An arginine in a loop beside a short stretch of helix was the landmark of this site on a bacterial DUF3303 domain-containing protein. Aromatic residues lay nearby, on both the helix and the neighbouring strands. The binder was a 115-residue nanobody, numbered here sequentially along the chain, without an antibody numbering scheme.

Target sequence: MKYMIIERYRPGRVKEIYERFDAKGRMMPEGVKYIGSWINTDVTVCYQLMESDSEEKLQEWIRCWSDLVDFEIVPVISSATARGKVFTK

Starting nanobody: EVQLVESGGGLVQTGDSLRLSCAASGSDVSTIPMAWFRQAPGKQRELVARVFKGNRTEYADFAKVRFTISRDTAKQTVYLQMSSLRPEDTAVYYCAVNLLHGDYWGQGTQVTVSS

Predicted structure:
Amino acid sequence: MKYMIIERYRPGRVKEIYERFDAKGRMMPEGVKYIGSWINTDVTVCYQLMESDSEEKLQEWIRCWSDLVDFEIVPVISSATARGKVFTK
Amino acid sequence: EVQLVESGGGLVQTGDSLRLSCAASGSDVSTIPMAWFRQAPGKQRELVARVFKGNRTEYADFAKVRFTISRDTAKQTVYLQMSSLRPEDTAVYYCAVNLLHGDYWGQGTQVTVSS
Repeated sequence: MKYMIIERYRPGRVKEIYERFDAKGRMMPEGVKYIGSWINTDVTVCYQLMESDSEEKLQEWIRCWSDLVDFEIVPVISSATARGKVFTK
Repeated sequence: EVQLVESGGGLVQTGDSLRLSCAASGSDVSTIPMAWFRQAPGKQRELVARVFKGNRTEYADFAKVRFTISRDTAKQTVYLQMSSLRPEDTAVYYCAVNLLHGDYWGQGTQVTVSS
């Protein structure tokens, strides 16, 4: 299932986030995949598209970062899938 | 903006060695993660090896014994030393720079291993 992860960087922690990434990468557990991400212009909120087998696997990944970042997990679907839901009985 | 140029690919025989090079330009990449990926015909792109800040490395299982990733920060270049090549290693090899908000990729270099 695809998820939009809203990552709100805790104040004053942005450099530390980049430094951890440079040293360790994203630290994705098995069954969690990074698709892509975009950062807002203030470098405070990242919108990250991911795939995961379960929300429990996402929580495992989130714990690697939760000291620096506050997370919101939003399940998402493609526009084609959404259209099918709207027009199917 | 990072630009990546791979080189060193070619046609070799089973058991041969090759060294791939990836030169980065447009930004200083000395402290950010860099990687080699490969894609064989009809397969998904897969990680071969990655080097992190401080030269910590990560290898796919198939690469652990036969391949070595290294970085020359003065030249902004990452290398993949491949030994004991097999026909299964035939693929396009891609260099990547891993940024926190997306990745940059080179155009790839073809490696073909004949039996």

Nothing was measured at the bench: all structures and outcomes came from prediction.

In the starting model, the nanobody's CDR3 reached past that arginine, the target's Arg26, towards the strands, while CDR1 and CDR2 lay against target residues Phe21 to Gly25. Each variant was made from the best design so far and compared with it.

## T31L in CDR1

The model's verdict on T31L was impaired binding. The binder's Thr31 only grazed the target's Asp22, and leucine did no more. A greasy side chain beside a carboxylate may have been a poor trade, but the contacts gave no clear reason.

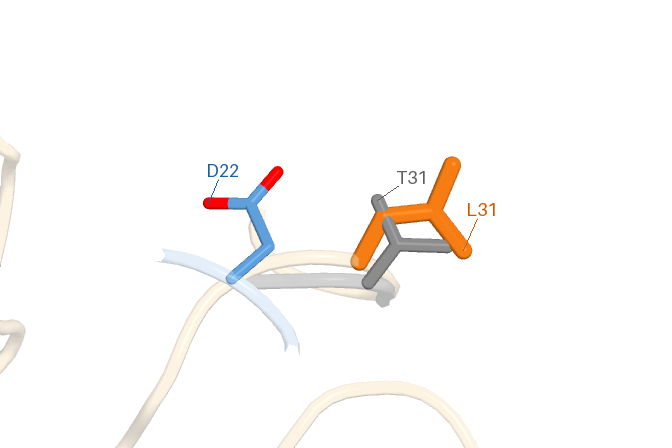
T31L beside the target's Asp22, with the old side chain gray, the new one orange and target residues blue. Only one of the repeated predictions is pictured each time, with dashes for its possible hydrogen bonds; the text counts only contacts that most of the models share.

## L100T in CDR3

L100T appeared highly unfavorable to predicted binding. Leu100 had rested against the target's Tyr18 and Phe21, with its backbone hydrogen-bonded to Arg26. With threonine, the complex could not be modelled reliably. Presumably this shorter, more polar side chain could not cover the aromatic patch.

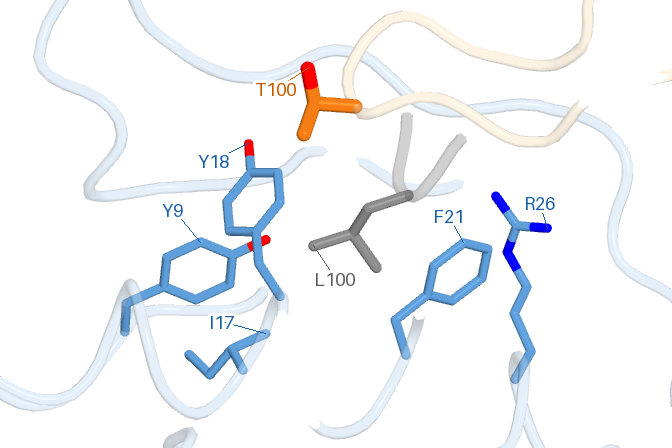
L100T laid onto the earlier design's pose, near target residues Tyr9, Ile17, Tyr18, Phe21 and Arg26.

## L99G in CDR3

Computationally, the L99G variant bound comparably to the best design so far. Leu99 held the target's Arg26 through a backbone hydrogen bond, which glycine kept. The leucine side chain seemed to contribute little, and the mutation was not retained.

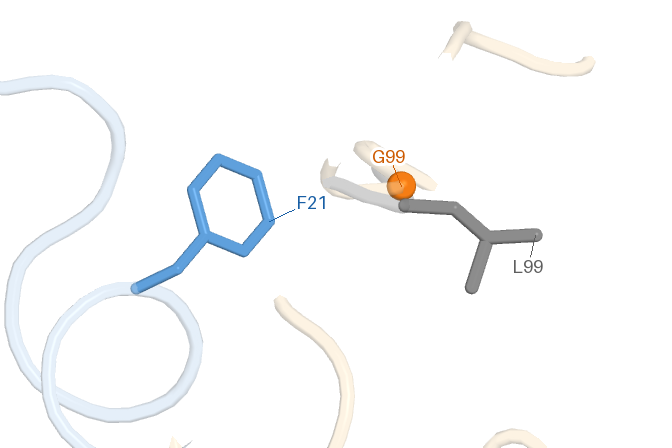
L99G beside the target's Phe21.

## N98Q in CDR3

With N98Q, predicted binding improved, and this variant became the best design so far. Asn98 had leaned on the target's Phe21, whereas the longer glutamine merely brushed Phe21 and Arg26. The contacts therefore did not account for the gain.

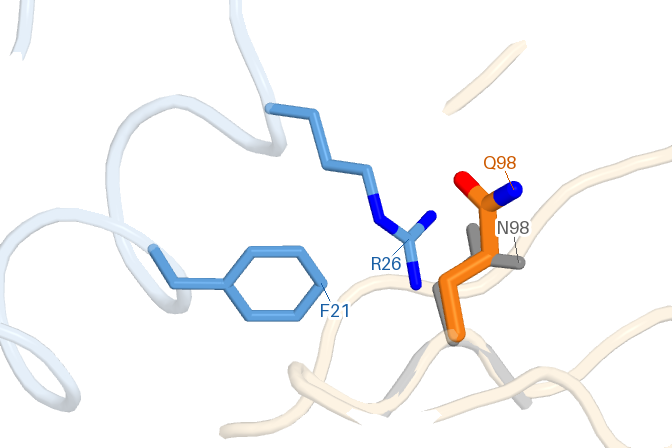
N98Q near the target's Phe21 and Arg26.

## D103Y in CDR3

For D103Y, the model returned severely impaired binding. In the best design so far, Asp103 formed a salt bridge with the target's Arg26; with tyrosine, no trustworthy arrangement emerged. Losing the charge partner was the likely cause, although the ring's bulk could have contributed.

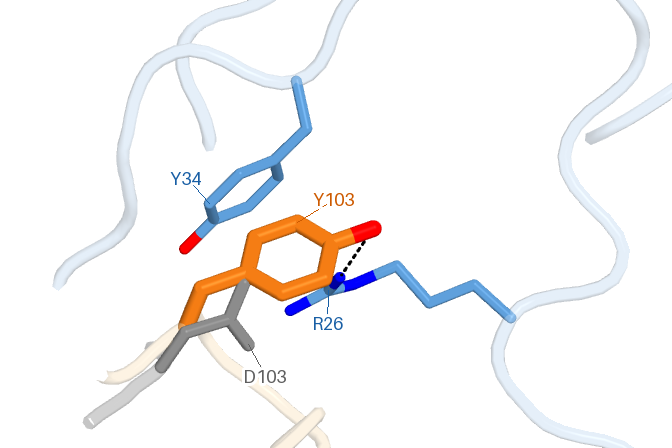
D103Y near the target's Arg26 and Tyr34.

## F52L in CDR2

F52L seemed inconsequential for predicted binding and was not adopted at this point. Phe52 lay across the target's Ala23, Lys24 and Gly25, and leucine kept Ala23 and Lys24. A smaller hydrophobic group apparently sufficed at this end of the helix.

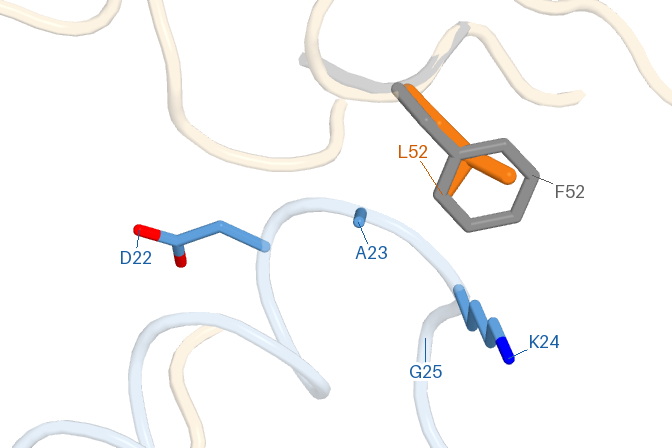
F52L beside target residues Asp22, Ala23, Lys24 and Gly25.

## F52Y with H101N

In the calculation, the variant carrying F52Y and H101N bound less well than the best design so far. Tyr52 preserved the phenylalanine's contacts. His101 had hydrogen-bonded to the target's Tyr9 and Tyr18 and nestled against Ile39 and Cys46; asparagine kept only Tyr18 and Ile39, while the binder's Leu100 picked up the target's Ile17. These changes cast suspicion on H101N, but neither mutation was tested alone.

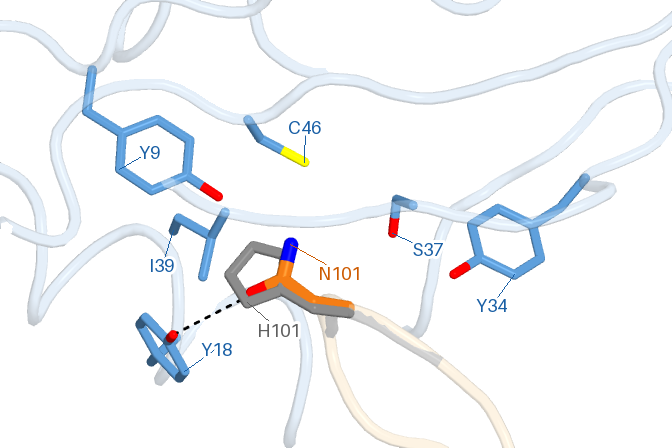
H101N among target residues Tyr9, Tyr18, Tyr34, Ser37, Ile39 and Cys46.

## P33H in CDR1

As for P33H, predicted binding was essentially unaffected, and proline stayed. Histidine kept the proline's packing against the target's Phe21 and Asp22 and added a hydrogen bond to the Phe21 backbone. The binder's Lys53 exchanged its backbone hydrogen bond with Asp22 for a salt bridge, and Asp103 came against the target's Tyr34. Gains and losses may have cancelled.

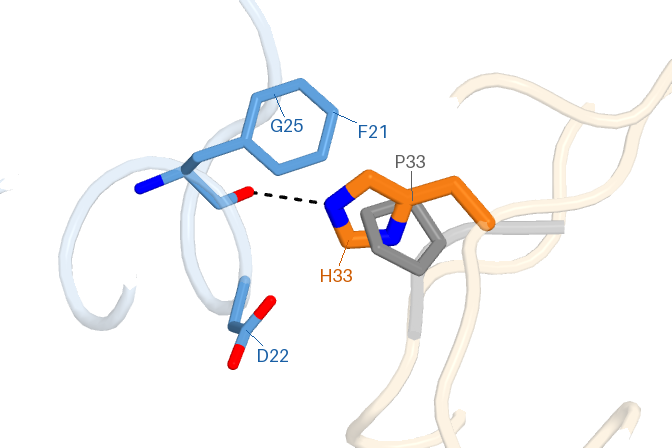
P33H near the target's Phe21, Asp22 and Gly25.

## L100F in CDR3

The prediction for L100F was greatly impaired binding. Phenylalanine still met the target's Tyr18 and Phe21 and also reached Ile17 and Trp65, but the backbone hydrogen bond to Arg26 disappeared. The ring may have pushed the loop out of position. Together with the threonine result, this suggested a pocket suited to leucine's size and shape.

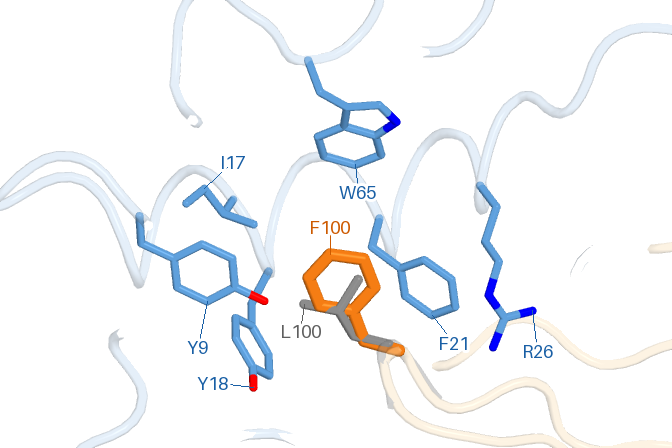
L100F among target residues Tyr9, Ile17, Tyr18, Phe21, Arg26 and Trp65.

## H101M in CDR3

H101M looked unfavorable to binding in the model. Methionine retained the packing against the target's Ile39 and Cys46 and added Ser37, but gave up the hydrogen bonds to Tyr9 and Tyr18. This pocket seemed to need a side chain that could both fill it and satisfy the tyrosine hydroxyls, as histidine did.

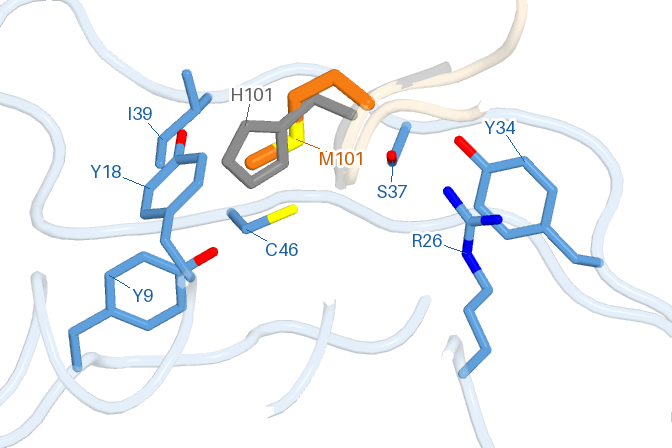
H101M among target residues Tyr9, Tyr18, Arg26, Tyr34, Ser37, Ile39 and Cys46.

## L99S in CDR3

The L99S variant was computed to bind more weakly than the best design so far. Its backbone hydrogen bond to the target's Arg26 survived, and the binder's Leu100 gained one to the target's Ser37. Since glycine had been tolerated, simply losing the leucine was an unlikely explanation, and the contacts offered no other.

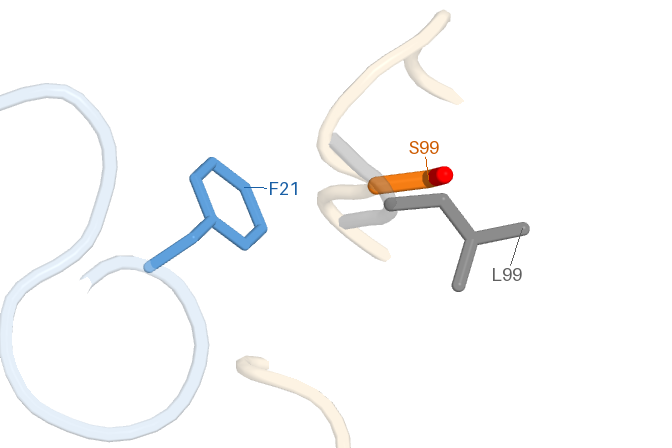
L99S beside the target's Phe21.

## L99I in CDR3

With L99I, modelled binding suffered. Isoleucine made the same backbone hydrogen bond to the target's Arg26 as leucine. Branching close to the main chain might have constrained the loop, though that could not explain the serine result.

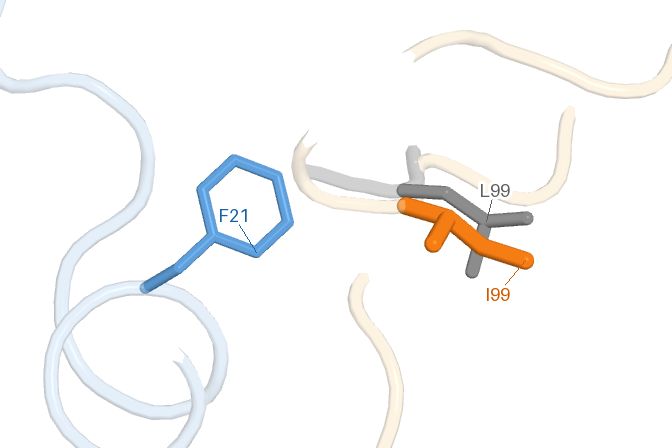
L99I beside the target's Phe21.

## L99Y in CDR3

For L99Y, the model indicated improved binding, and the variant, which also carried N98Q, became the best design so far. Once again, the only steady contact was the backbone hydrogen bond to the target's Arg26. The ring may have helped shape the loop, but the interface itself did not reveal why tyrosine was preferred.

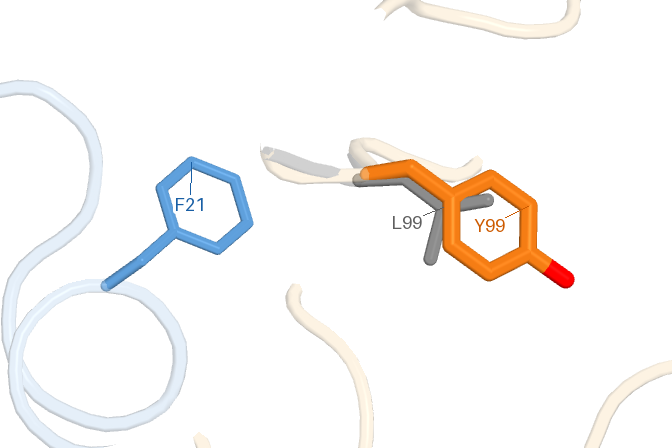
L99Y beside the target's Phe21.

## F52L with E58Q

Together, F52L and E58Q appeared favorable to predicted binding, and both were carried forward. As before, Leu52 covered the target's Ala23 and Lys24 and let go of Gly25. Glu58 had made no lasting contact, whereas Gln58 hydrogen-bonded to the backbone of the target's Lys24; meanwhile, the binder's Arg56 lost its bond to the target's Ala23 backbone.

An amide can donate a hydrogen bond to a backbone carbonyl, which a carboxylate cannot. Because F52L alone had been neutral in an earlier background, glutamine was the likelier contributor, though it was never tested separately.

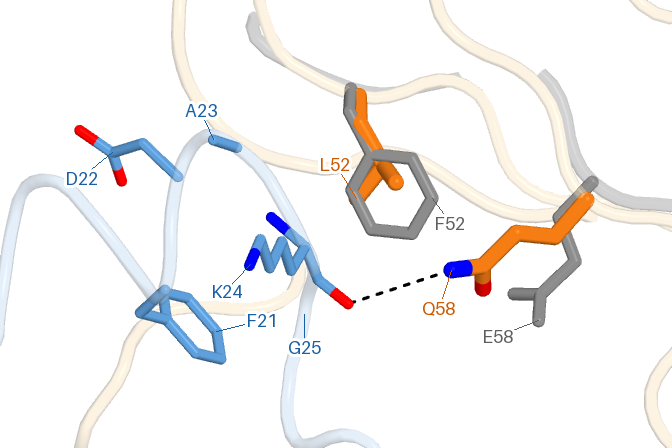
F52L and E58Q near target residues Phe21, Asp22, Ala23, Lys24 and Gly25.

## G102V in CDR3

Computationally, the G102V variant compared unfavorably with the best design so far. Valine preserved the glycine's backbone hydrogen bond to the target's Tyr34, and the backbone of the binder's His101 gained bonds to Tyr34 and Ser37. However, Pro33 in CDR1 came away from the target's Asp22, suggesting that the nanobody had shifted to accommodate the side chain.

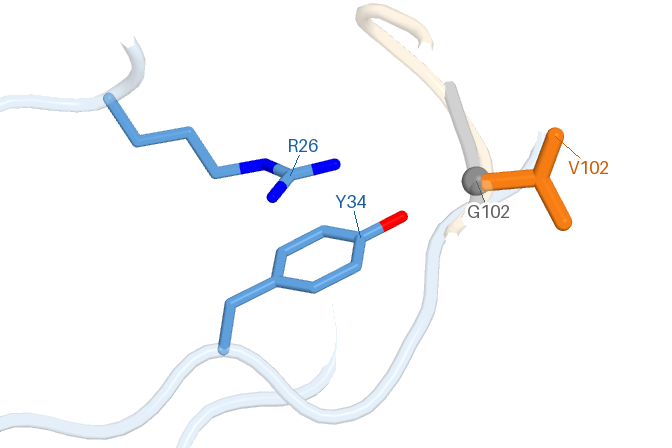
G102V near the target's Arg26 and Tyr34.

## G102L in CDR3

With G102L, predicted binding suffered badly. Leucine lost the backbone hydrogen bond to the target's Tyr34 and only skimmed Arg26, Tyr34 and Ser37. The binder's His101 again gained backbone bonds to Tyr34 and Ser37. The penalty grew from valine to leucine, as expected if there was little room for a side chain.

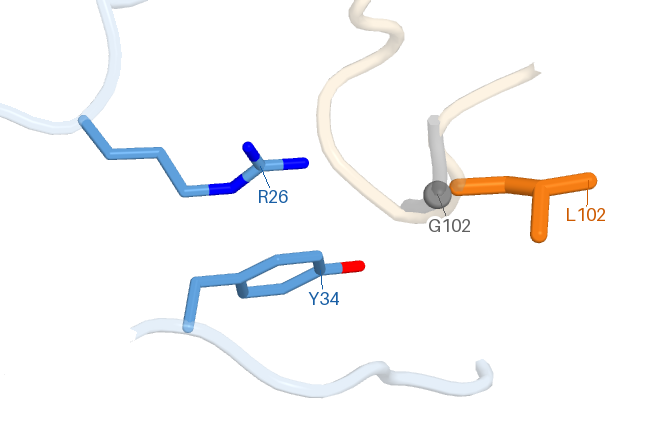
G102L near the target's Arg26 and Tyr34.

## Y99W with H101E

The model gave sharply impaired binding for Y99W combined with H101E. It found no dependable placement for the nanobody, so neither Tyr99's backbone bond to the target's Arg26 nor His101's pocket contacts had a counterpart to inspect. Burying a charge beside the target's Ile39 and Cys46 could have been costly, but the tryptophan's share could not be separated.

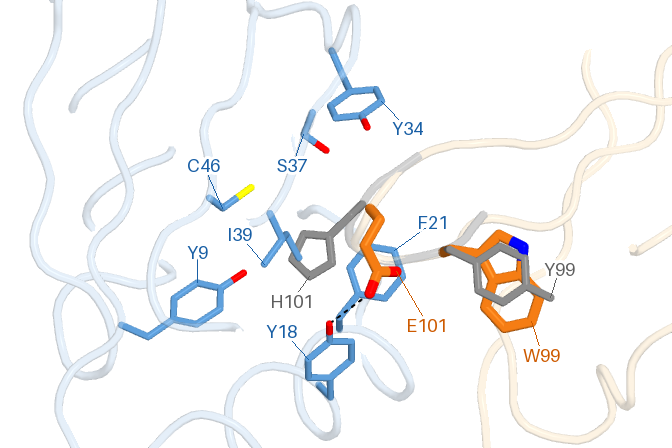
H101E and Y99W near target residues Tyr9, Tyr18, Phe21, Tyr34, Ser37, Ile39 and Cys46.

## What the target favored

The best design overall carried F52L, E58Q, N98Q and L99Y. Its interface was confidently modelled, and its predicted binding was far better than that of the starting nanobody.

Final nanobody: EVQLVESGGGLVQTGDSLRLSCAASGSDVSTIPMAWFRQAPGKQRELVARVLKGNRTQYADFAKVRFTISRDTAKQTVYLQMSSLRPEDTAVYYCAVQYLHGDYWGQGTQVTVSS

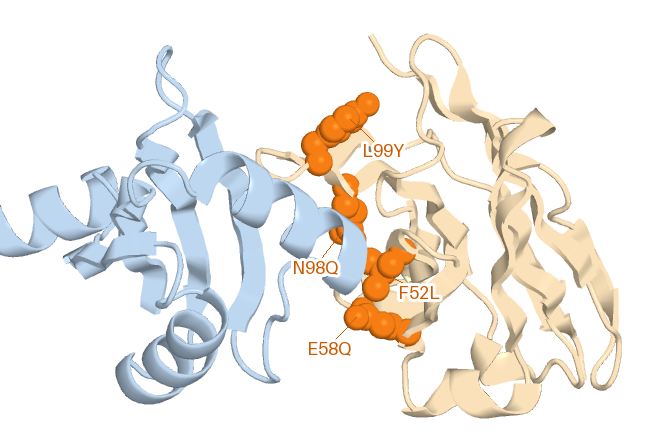
The final complex, with the target pale blue, the binder pale orange and side chains that differ from the start as orange spheres.

The predictions favored an interface carried by CDR3. They called for the binder's Leu100 against the target's Tyr18 and Phe21, and His101 bonding to Tyr9 and Tyr18 while packing against Ile39 and Cys46. Gly102 let the backbone approach the target's Tyr34, and Asp103 paired with Arg26. Gln98 and Tyr99 were preferred for reasons the contacts left open.

Around that core, the models accepted proline or histidine at binder position 33 and phenylalanine or leucine at 52, and favored Leu52 paired with a hydrogen-bond donor, Gln58. The binder's Lys53 held the target's Asp22, and framework Gln44 bonded to the target's Lys33, though neither was varied.

The changes to avoid, on these predictions, were leucine at binder position 31, serine or isoleucine at 99, a smaller polar or bulkier aromatic residue at 100, loss of hydrogen bonding at 101, added bulk at 102 and replacement of the acid at 103.